# Designing a helical minibinder against PilT

How does a protein grip a surface where long, flexible arginines surround a few hydrophobic side chains? The charges call for partners, the nonpolar groups call for cover, and polar groups stripped of water need new hydrogen bonds. That is the problem posed by this site on the bacterial twitching motility protein PilT. All structures and outcomes here are computed, and no affinity has been measured.

The target sequence: MNRVLVDAGPLVAILSERDVCHRLCLRTLESLSGSPFSCWPVITEAAWLLRAYPGVVSLLLRRVSEGIPAMFPLSSLEARPIADLLKKYESMRPQLADASLVHLADRESIDTIFTLDRRDFSVYRSARNRRFRLIPDLP

The starting binder, 88 residues long: GPIARLDARYDRQLAPLEQQAVYQMQLLIRVDARIRALEASGDDPEALARAQARRAEIEAELARLQDQSGDLYDRYMIERRALERALS

Backbone model:
């Protein structure tokens, strides 16, 4: 029911059993009522992080084709709002993927981010200046 | 069975690594809040430098835990594959 956006960190952790957060992120994914949503800037970042592991980038792309995560499109018309977010948060040196997710959260009215990077996402705000709900909750 | 015992041993070894990683992430949240406060005030550059050094220590510990988890998994998979071959 509640839609969730997912960052690169959890996608990497889910695909790599060697990752110390693998089981945490898998449990979090399994707790969702539907597939989390993402975008190609996030997938690109995840692929970069996985580049050293043979075949895992192909597995990532197969999961995307199967709808995990589900993908929101981004057109060239959205480049300006995303650039504005990069400027707004420039002191934090945000990645394109972060700004893309914040933009999508506003566009799609999603308030929940599945991320392991709580530092940055605890600082980002929606267009209405609201905090994002971050999962997994830390115990 | 012998596979189940191996899996249980792996689970026992992994659990404290995950718990420590979660703990370090909680510490990172607190030190990042302190760094933001020190940056906003601008009053105490030595305190800021100490907080940044503390943050670097937490990041290094997270990296070490990641390496340990990877090593643990690699050894576990070698053992599991050998055991599966022995039982087939």
């Amino acid at each position: 029911m509640n839609r969730v956006l997912v960052d690169a960190g959890p996608l990497v952790a889910i695909l790599s059993e060697r990752d110390v957060c693998h089981r945490l992120c898998l449990r979090t994914l399994e707790s969702l009522s539907g597939s989390p949503f993402s975008c190609w800037p996030v997938i690109t970042e995840a692929a970069w992080l996985l580049r050293a592991y043979p075949g895992v980038v192909s597995l990532l792309l197969r999961r995307v084709s199967e709808g995990i995560p589900a993908m929101f499109p981004l057109s060239s018309l959205e480049a300006r709002p995303i650039a504005d977010l990069l400027k707004k948060y420039e002191s934090m040196r945000p990645q394109l993927a972060d700004a893309s997710l914040v933009h999508l959260a506003d566009r799609e009215s999603i308030d929940t981010i599945f991320t392991l990077d709580r530092r940055d996402f605890s600082v980002y705000r929606s267009a209405r200046n609201r905090r994002f709900r971050l999962i997994p909750d830390l115990p | 069975g012998p596979i189940a015992r191996l899996d249980a041993r792996y689970d026992r070894q992994l659990a404290p690594l995950e718990q420590q990683a979660v703990y370090q992430m909680q510490l990172l949240i607190r030190v990042d809040a302190r760094i933001r406060a020190l940056e906003a005030s601008g009053d105490d550059p030595e305190a800021l430098a100490r907080a940044q050094a503390r943050r670097a220590e937490i990041e290094a510990e997270l990296a070490r835990l990641q390496d340990q988890s990877g090593d643990l998994y690699d050894r576990y998979m070698i053992e599991r594959r050998a055991l599966e071959r022995a039982l087939s």

The target presents R23, L24, R27, R118, R119, S122 and V123 on helices, and E17 through C21, L116, L138 and P139 on loops. The binder's first helix reaches from target R23 and R27 across to L138 and R119, while its second lies along the E17–V20 loop. Each variant is built on the current lead and compared with it, beginning with the starting design.

## L14F/M25I

In the binder's first helix, L14 rests against target R23, and M25 against target C21 and L138. What happens with L14F/M25I?

Predicted binding is sharply reduced. F14 still meets R23, but I25 only grazes C21 and loses L138. Branched isoleucine may lack methionine's reach, although the phenylalanine could share the blame.

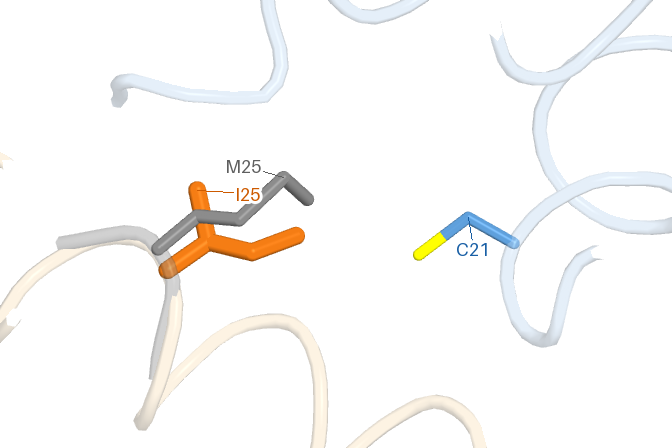
M25I near target C21, with the old binder laid onto the new pose; in the close-ups, old side chains are gray, new ones orange and target residues blue. Here and below, any dashes link polar atoms that lie close in one sampled model; the text counts only contacts that most of the models share.

## Q66R

Binder Q66, on the second helix, touches target D19 and hydrogen-bonds to both it and the V20 backbone. With an aspartate so near, how does Q66R fare?

The modelled interaction gets much weaker, and no reliable pose emerges. Arginine may be too long for this spot, which also lies near target R18.

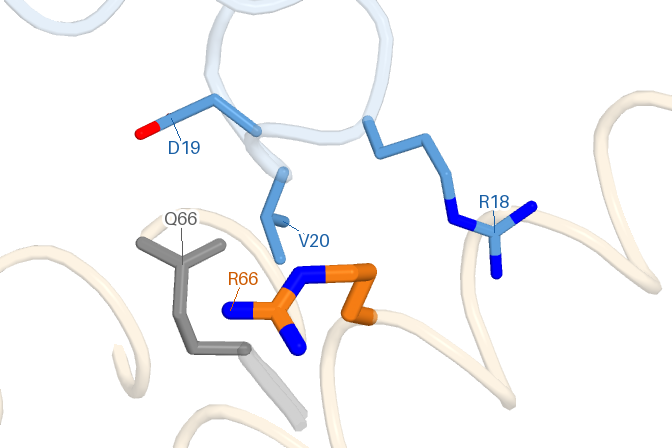
Q66R with target R18, D19 and V20.

## A21V/R36L

Binder A21 sits against target V20, while binder R36 lies near the like charge of target R119. What does A21V/R36L do?

The predicted effect is negative. V21 keeps the V20 contact, and L36 finds no steady partner. Binder E18 gains packing on target R23 and Q66 a bond to the R18 backbone, so the contacts offer no clear explanation.

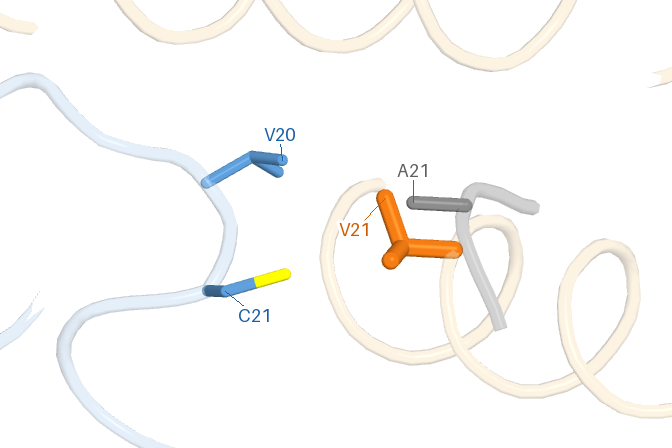
A21V with target V20 and C21.

## E18K

Binder E18, in the first helix, forms a salt bridge with target R27. What follows when E18K reverses its charge?

Predicted binding falls steeply, with no dependable placement of the binder. The likely cause is that an attraction to R27 becomes a repulsion, with target R23 also nearby.

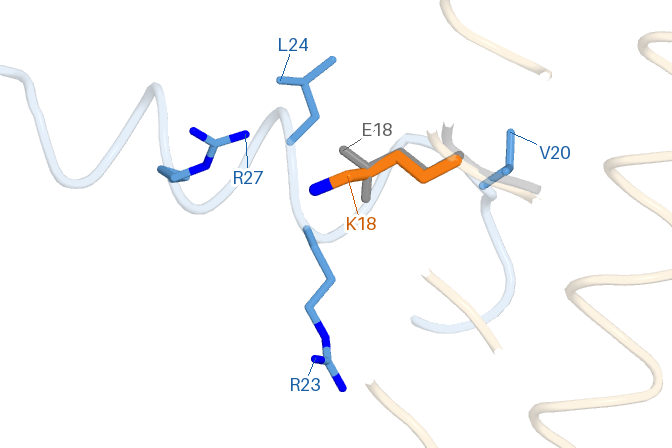
E18K with target V20, R23, L24 and R27.

## L65R/D74L

On the second helix, binder L65 just brushes target V20, and D74 lies against target R18 in a salt bridge. How does L65R/D74L compare?

The predicted effect is strongly negative, and the pose is uncertain. Leucine cannot pair with R18, and R65 adds positive charge near an arginine-rich surface. Either could be responsible.

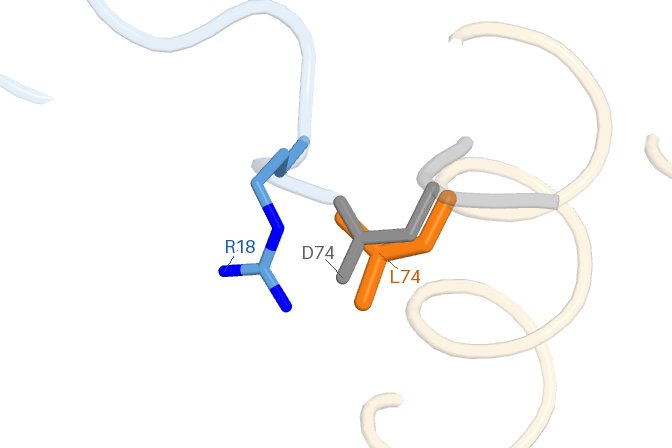
D74L near target R18, with the variant laid onto the earlier design's pose.

## D11E/E18L

Binder D11 and E18 form salt bridges with target R23 and R27, respectively. What comes of D11E/E18L, which lengthens one acid and makes the other hydrophobic?

The modelled interaction becomes far weaker, without a convincing pose. Losing the partner of R27 is a plausible cause, consistent with E18K, but the longer acid at 11 may matter too.

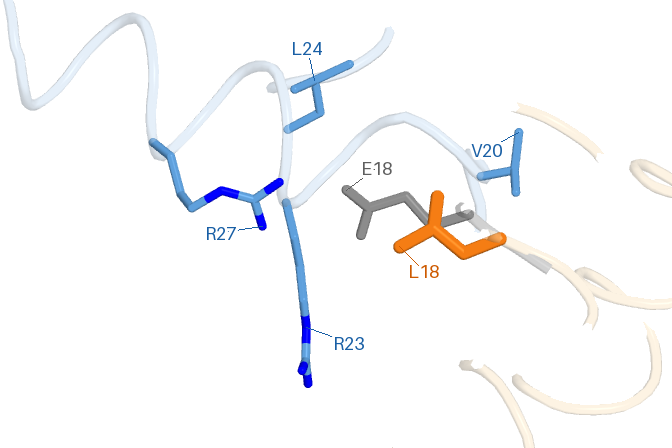
E18L near target V20, R23, L24 and R27, with the variant laid onto the earlier design's pose.

## D32A

Farther along the first helix, binder D32 packs against target R119, though without a defined salt bridge. What if D32A trims it to a methyl group?

Predicted binding is greatly reduced, and the binder has no settled position. The carboxylate may help to offset the positive charge gathered around R119, including binder R36 and R55.

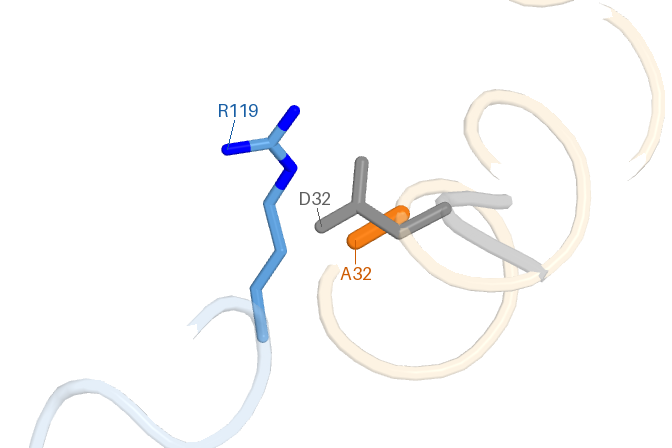
D32A near target R119, with the variant laid onto the earlier design's pose.

## D32Q

Can a longer, neutral polar side chain, as in D32Q, take over that contact with target R119?

The predicted effect is strongly negative. Q32 touches R119 and reaches target V123 as well, so extra contact is not enough. Alanine and glutamine both lack the negative charge, which suggests that charge is what counts here.

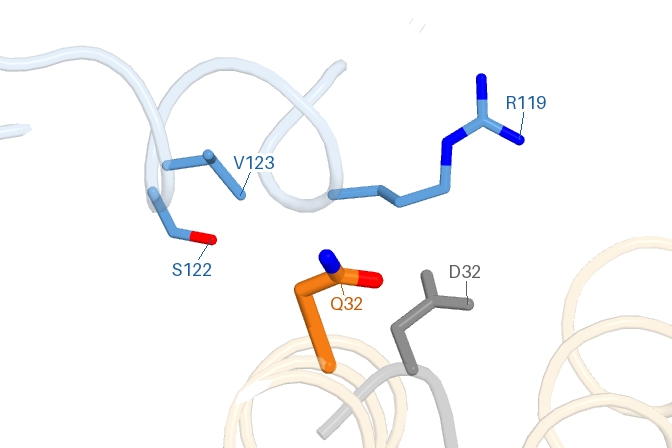
D32Q with target R119, S122 and V123.

## R36I/Q66F

Binder R36 is close to target R119, and Q66 hydrogen-bonds to target D19 and V20. What happens when R36I/Q66F makes both hydrophobic?

The modelled interaction weakens greatly, leaving no trustworthy pose. Phenylalanine is bulky and cannot make glutamine's hydrogen bonds, but its effect cannot be separated from that of I36.

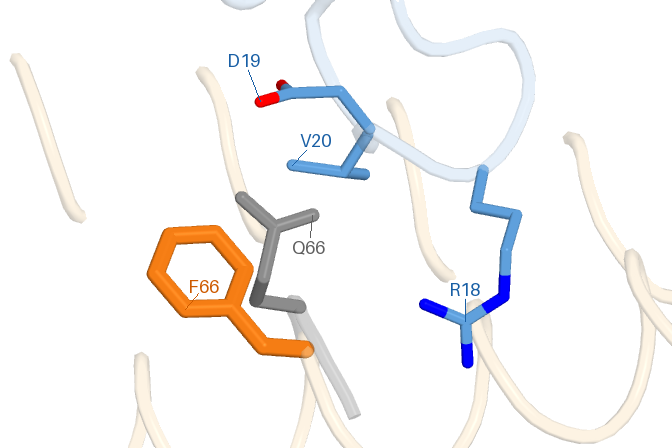
Q66F near target R18, D19 and V20, with the variant laid onto the earlier design's pose.

## V22T/S69P

Binder V22 lightly touches target L24, L138 and P139. Binder S69 bonds to the backbone of target R18 and rests on V20. How does V22T/S69P turn out?

Predicted binding drops heavily, and the pose is unresolved. Proline removes the hydroxyl and may distort the second helix, while threonine brings a polar group among nonpolar neighbours. Both may contribute.

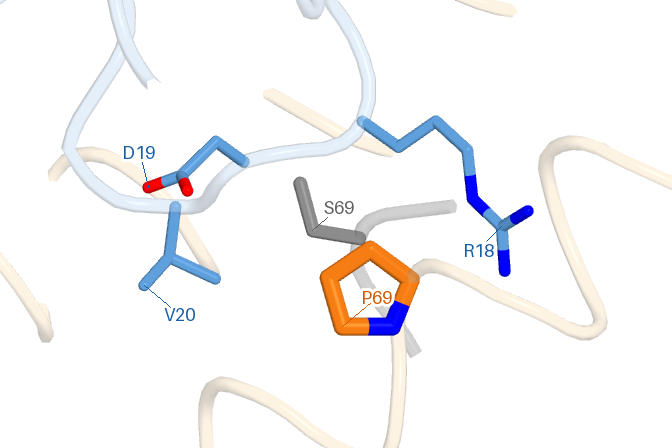
S69P with target R18, D19 and V20.

## Q26E/D32N

Binder Q26 packs on target L138 and bonds to the P139 backbone, while D32 meets target R119. Q26E/D32N preserves both shapes but moves the negative charge. Does its location matter?

The predicted effect is large and negative, with no reliable pose. N32 lacks the charge, like the earlier replacements there, and E26 cannot donate a side-chain hydrogen bond. Either loss might suffice.

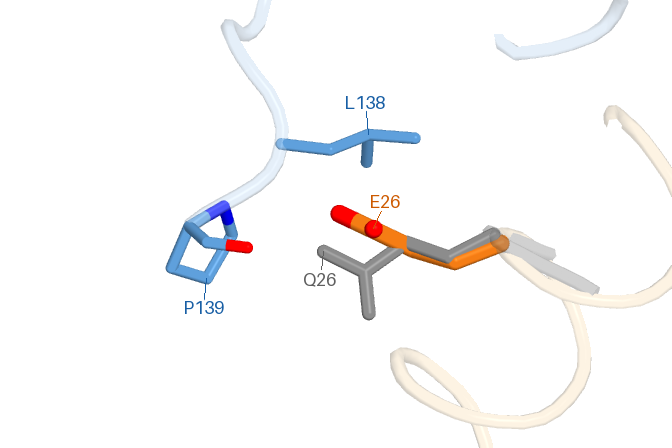
Q26E near target L138 and P139, with the variant laid onto the earlier design's pose.

## E18K/R55E

Binder E18 pairs with target R27, whereas R55, on the second helix, sits near the like charge of target R119. What is the balance when E18K/R55E reverses both?

Predicted binding is much reduced, and no firm pose appears. E18K does this alone, so we learn only that E55 does not rescue it.

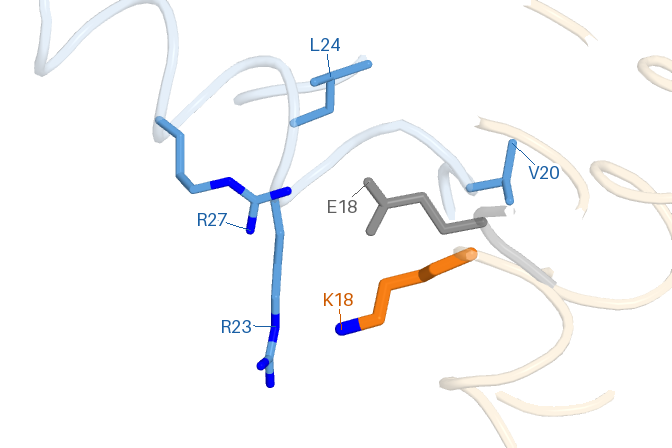
E18K with target V20, R23, L24 and R27.

## Q66H/D74L

Binder Q66 and D74 hold the same target loop, Q66 at D19 and V20, and D74 at R18. What does Q66H/D74L do to that hold?

The modelled interaction gets far weaker, and the arrangement is uncertain. Histidine can hydrogen-bond, but its rigid ring may fit poorly. D74L again removes the partner of R18, and again its share is unknown.

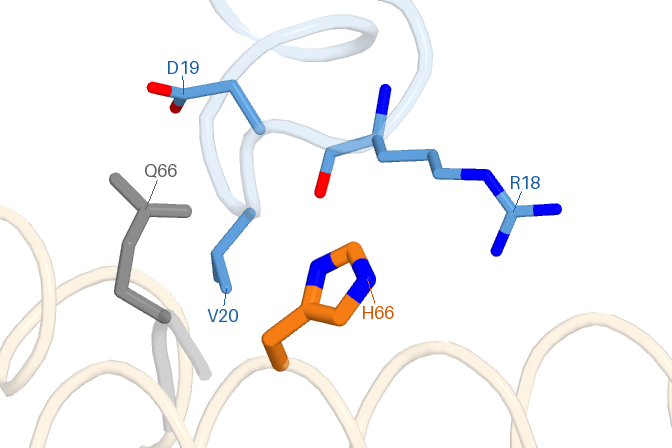
Q66H with target R18, D19 and V20.

## L65W

Binder L65 makes only glancing contact with target V20. What difference does the large ring of L65W make?

Predicted binding is essentially unchanged, and the current lead stays. W65 also merely skims V20, suggesting that this position lies at the rim, where added bulk finds little to cover.

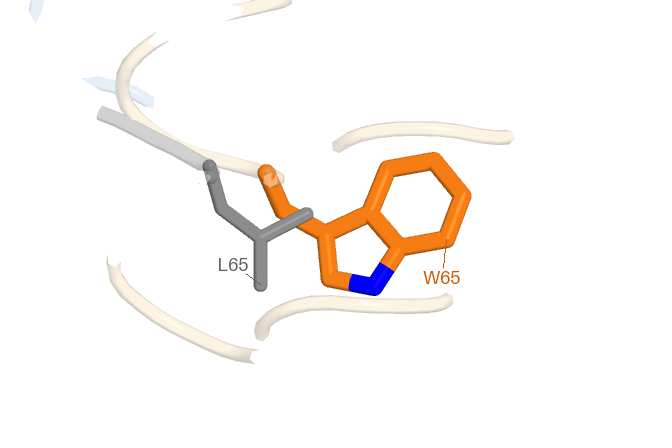
L65W, with no target residue close enough to be drawn.

## Q66N

Binder Q66 reaches target D19 and the V20 backbone with its amide. What if Q66N shortens it by one carbon?

The modelled interaction gets stronger, and this variant becomes the current lead. N66 gives up D19, keeps the backbone bond and now packs on V20. A shorter amide may let the helix sit more snugly against the loop, which fits the results with bulkier residues here. Binder D74 stops packing on target R18, as it also does with L14F/M25I, A21V/R36L and L65W, so that change does not track the outcome.

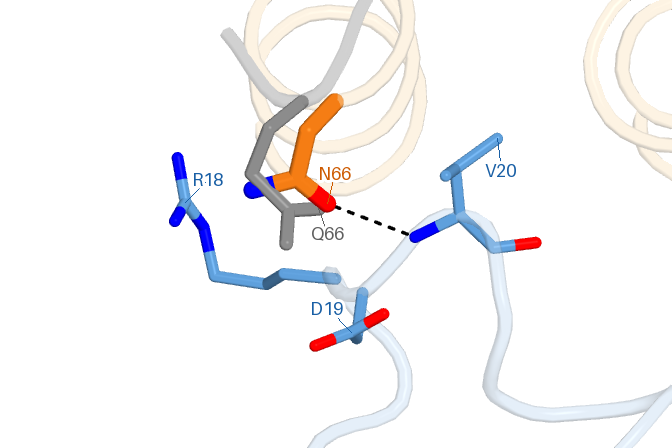
Q66N with target R18, D19 and V20.

## M25Y/R30Y

In the current lead, which carries N66, M25 touches target C21 and L138, and R30 just reaches target P139. How do the aromatic rings of M25Y/R30Y fare?

The predicted effect is negative. Y25 keeps both contacts and adds target L116, while Y30 has no steady partner. The contacts alone do not explain this. A rigid ring may fit less well than flexible methionine, or the cost may lie at position 30.

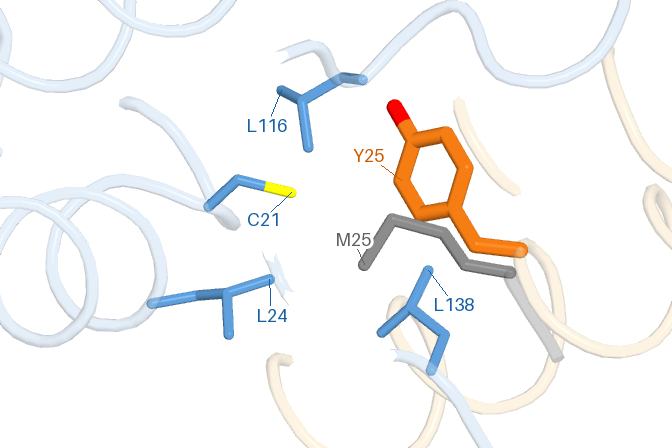
M25Y with target C21, L24, L116 and L138.

## Q26R/R30E

In the current lead, Q26 packs on target L138, and R30 sits at the edge of target P139. What results from Q26R/R30E?

Predicted binding is improved, and both mutations join N66 in the current lead. R26 lies against L138 and P139 and bonds to the P139 backbone. E30 makes no steady target contact, and binder I29 loses touch with L138.

Arginine's long chain and hydrogen-bond donors plausibly suit this end of the target. E30, about one helical turn away, may steady it, so neither mutation earns sole credit.

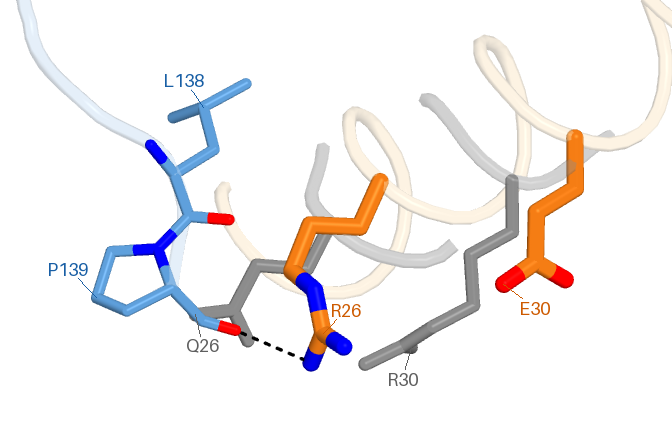
Q26R/R30E with target L138 and P139.

## E18W

Binder E18 still forms its salt bridge with target R27. Can the broad aromatic surface of E18W take its place?

The modelled interaction gets weaker, and the binder adopts a different pose, so the current lead stands. W18 bonds to the backbone of target L29 and packs on target L29, L32 through P36, and I68. These contacts belong to another binding arrangement, suggesting that the glutamate helps to hold the original one.

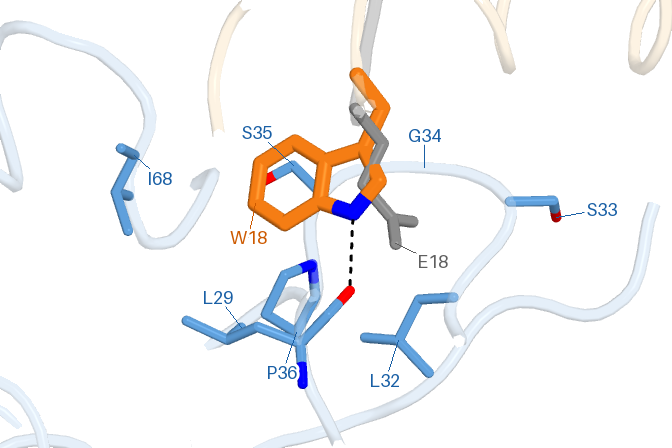
E18W with target L29, L32 through P36, and I68, with the old binder laid onto the new pose.

## The resulting design

The best design overall carries Q26R/R30E/Q66N. Its predicted binding is greatly improved over the start, and its interface is modelled with confidence.

Its sequence: GPIARLDARYDRQLAPLEQQAVYQMRLLIEVDARIRALEASGDDPEALARAQARRAEIEAELARLNDQSGDLYDRYMIERRALERALS

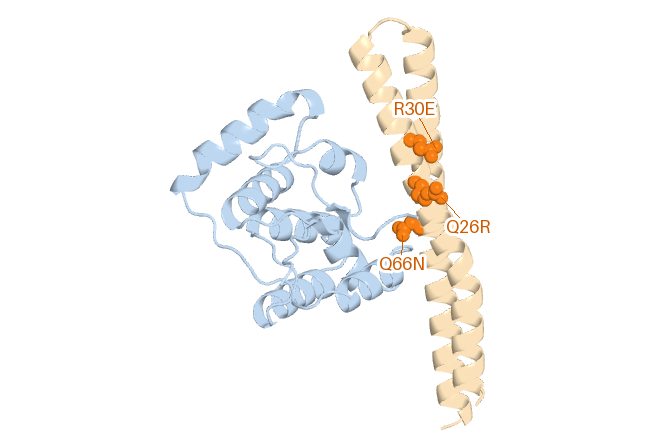
The final complex, with the target pale blue, the binder pale orange and side chains that differ from the start as orange spheres.

So what does PilT want from a binder? The predictions favor acids facing its arginines. The clearest cases are binder E18 at target R27 and binder D32 at target R119. Binder D11 and D74 also form salt bridges, with target R23 and R18, though neither is mutated alone.

Along the target's E17–V20 loop, they favor compact hydrogen-bonding side chains, especially binder N66, with S69 beside it. Binder G70 adds a backbone bond to target R18, and Y73 packs on target E17 and R18. For nonpolar packing, the favored design keeps A21 on target V20 and flexible M25 on target C21 and L138. At target L138 and P139, it uses a long donor, R26, accompanied by E30.

The predictions argue against neutralizing or reversing the acids at 18 and 32, against bulk at 66 and, less directly, against proline at 69. They also give no reason to enlarge a side chain merely to touch more of the target, since Q32, Y25 and W18 all reach new residues in variants predicted to bind more weakly.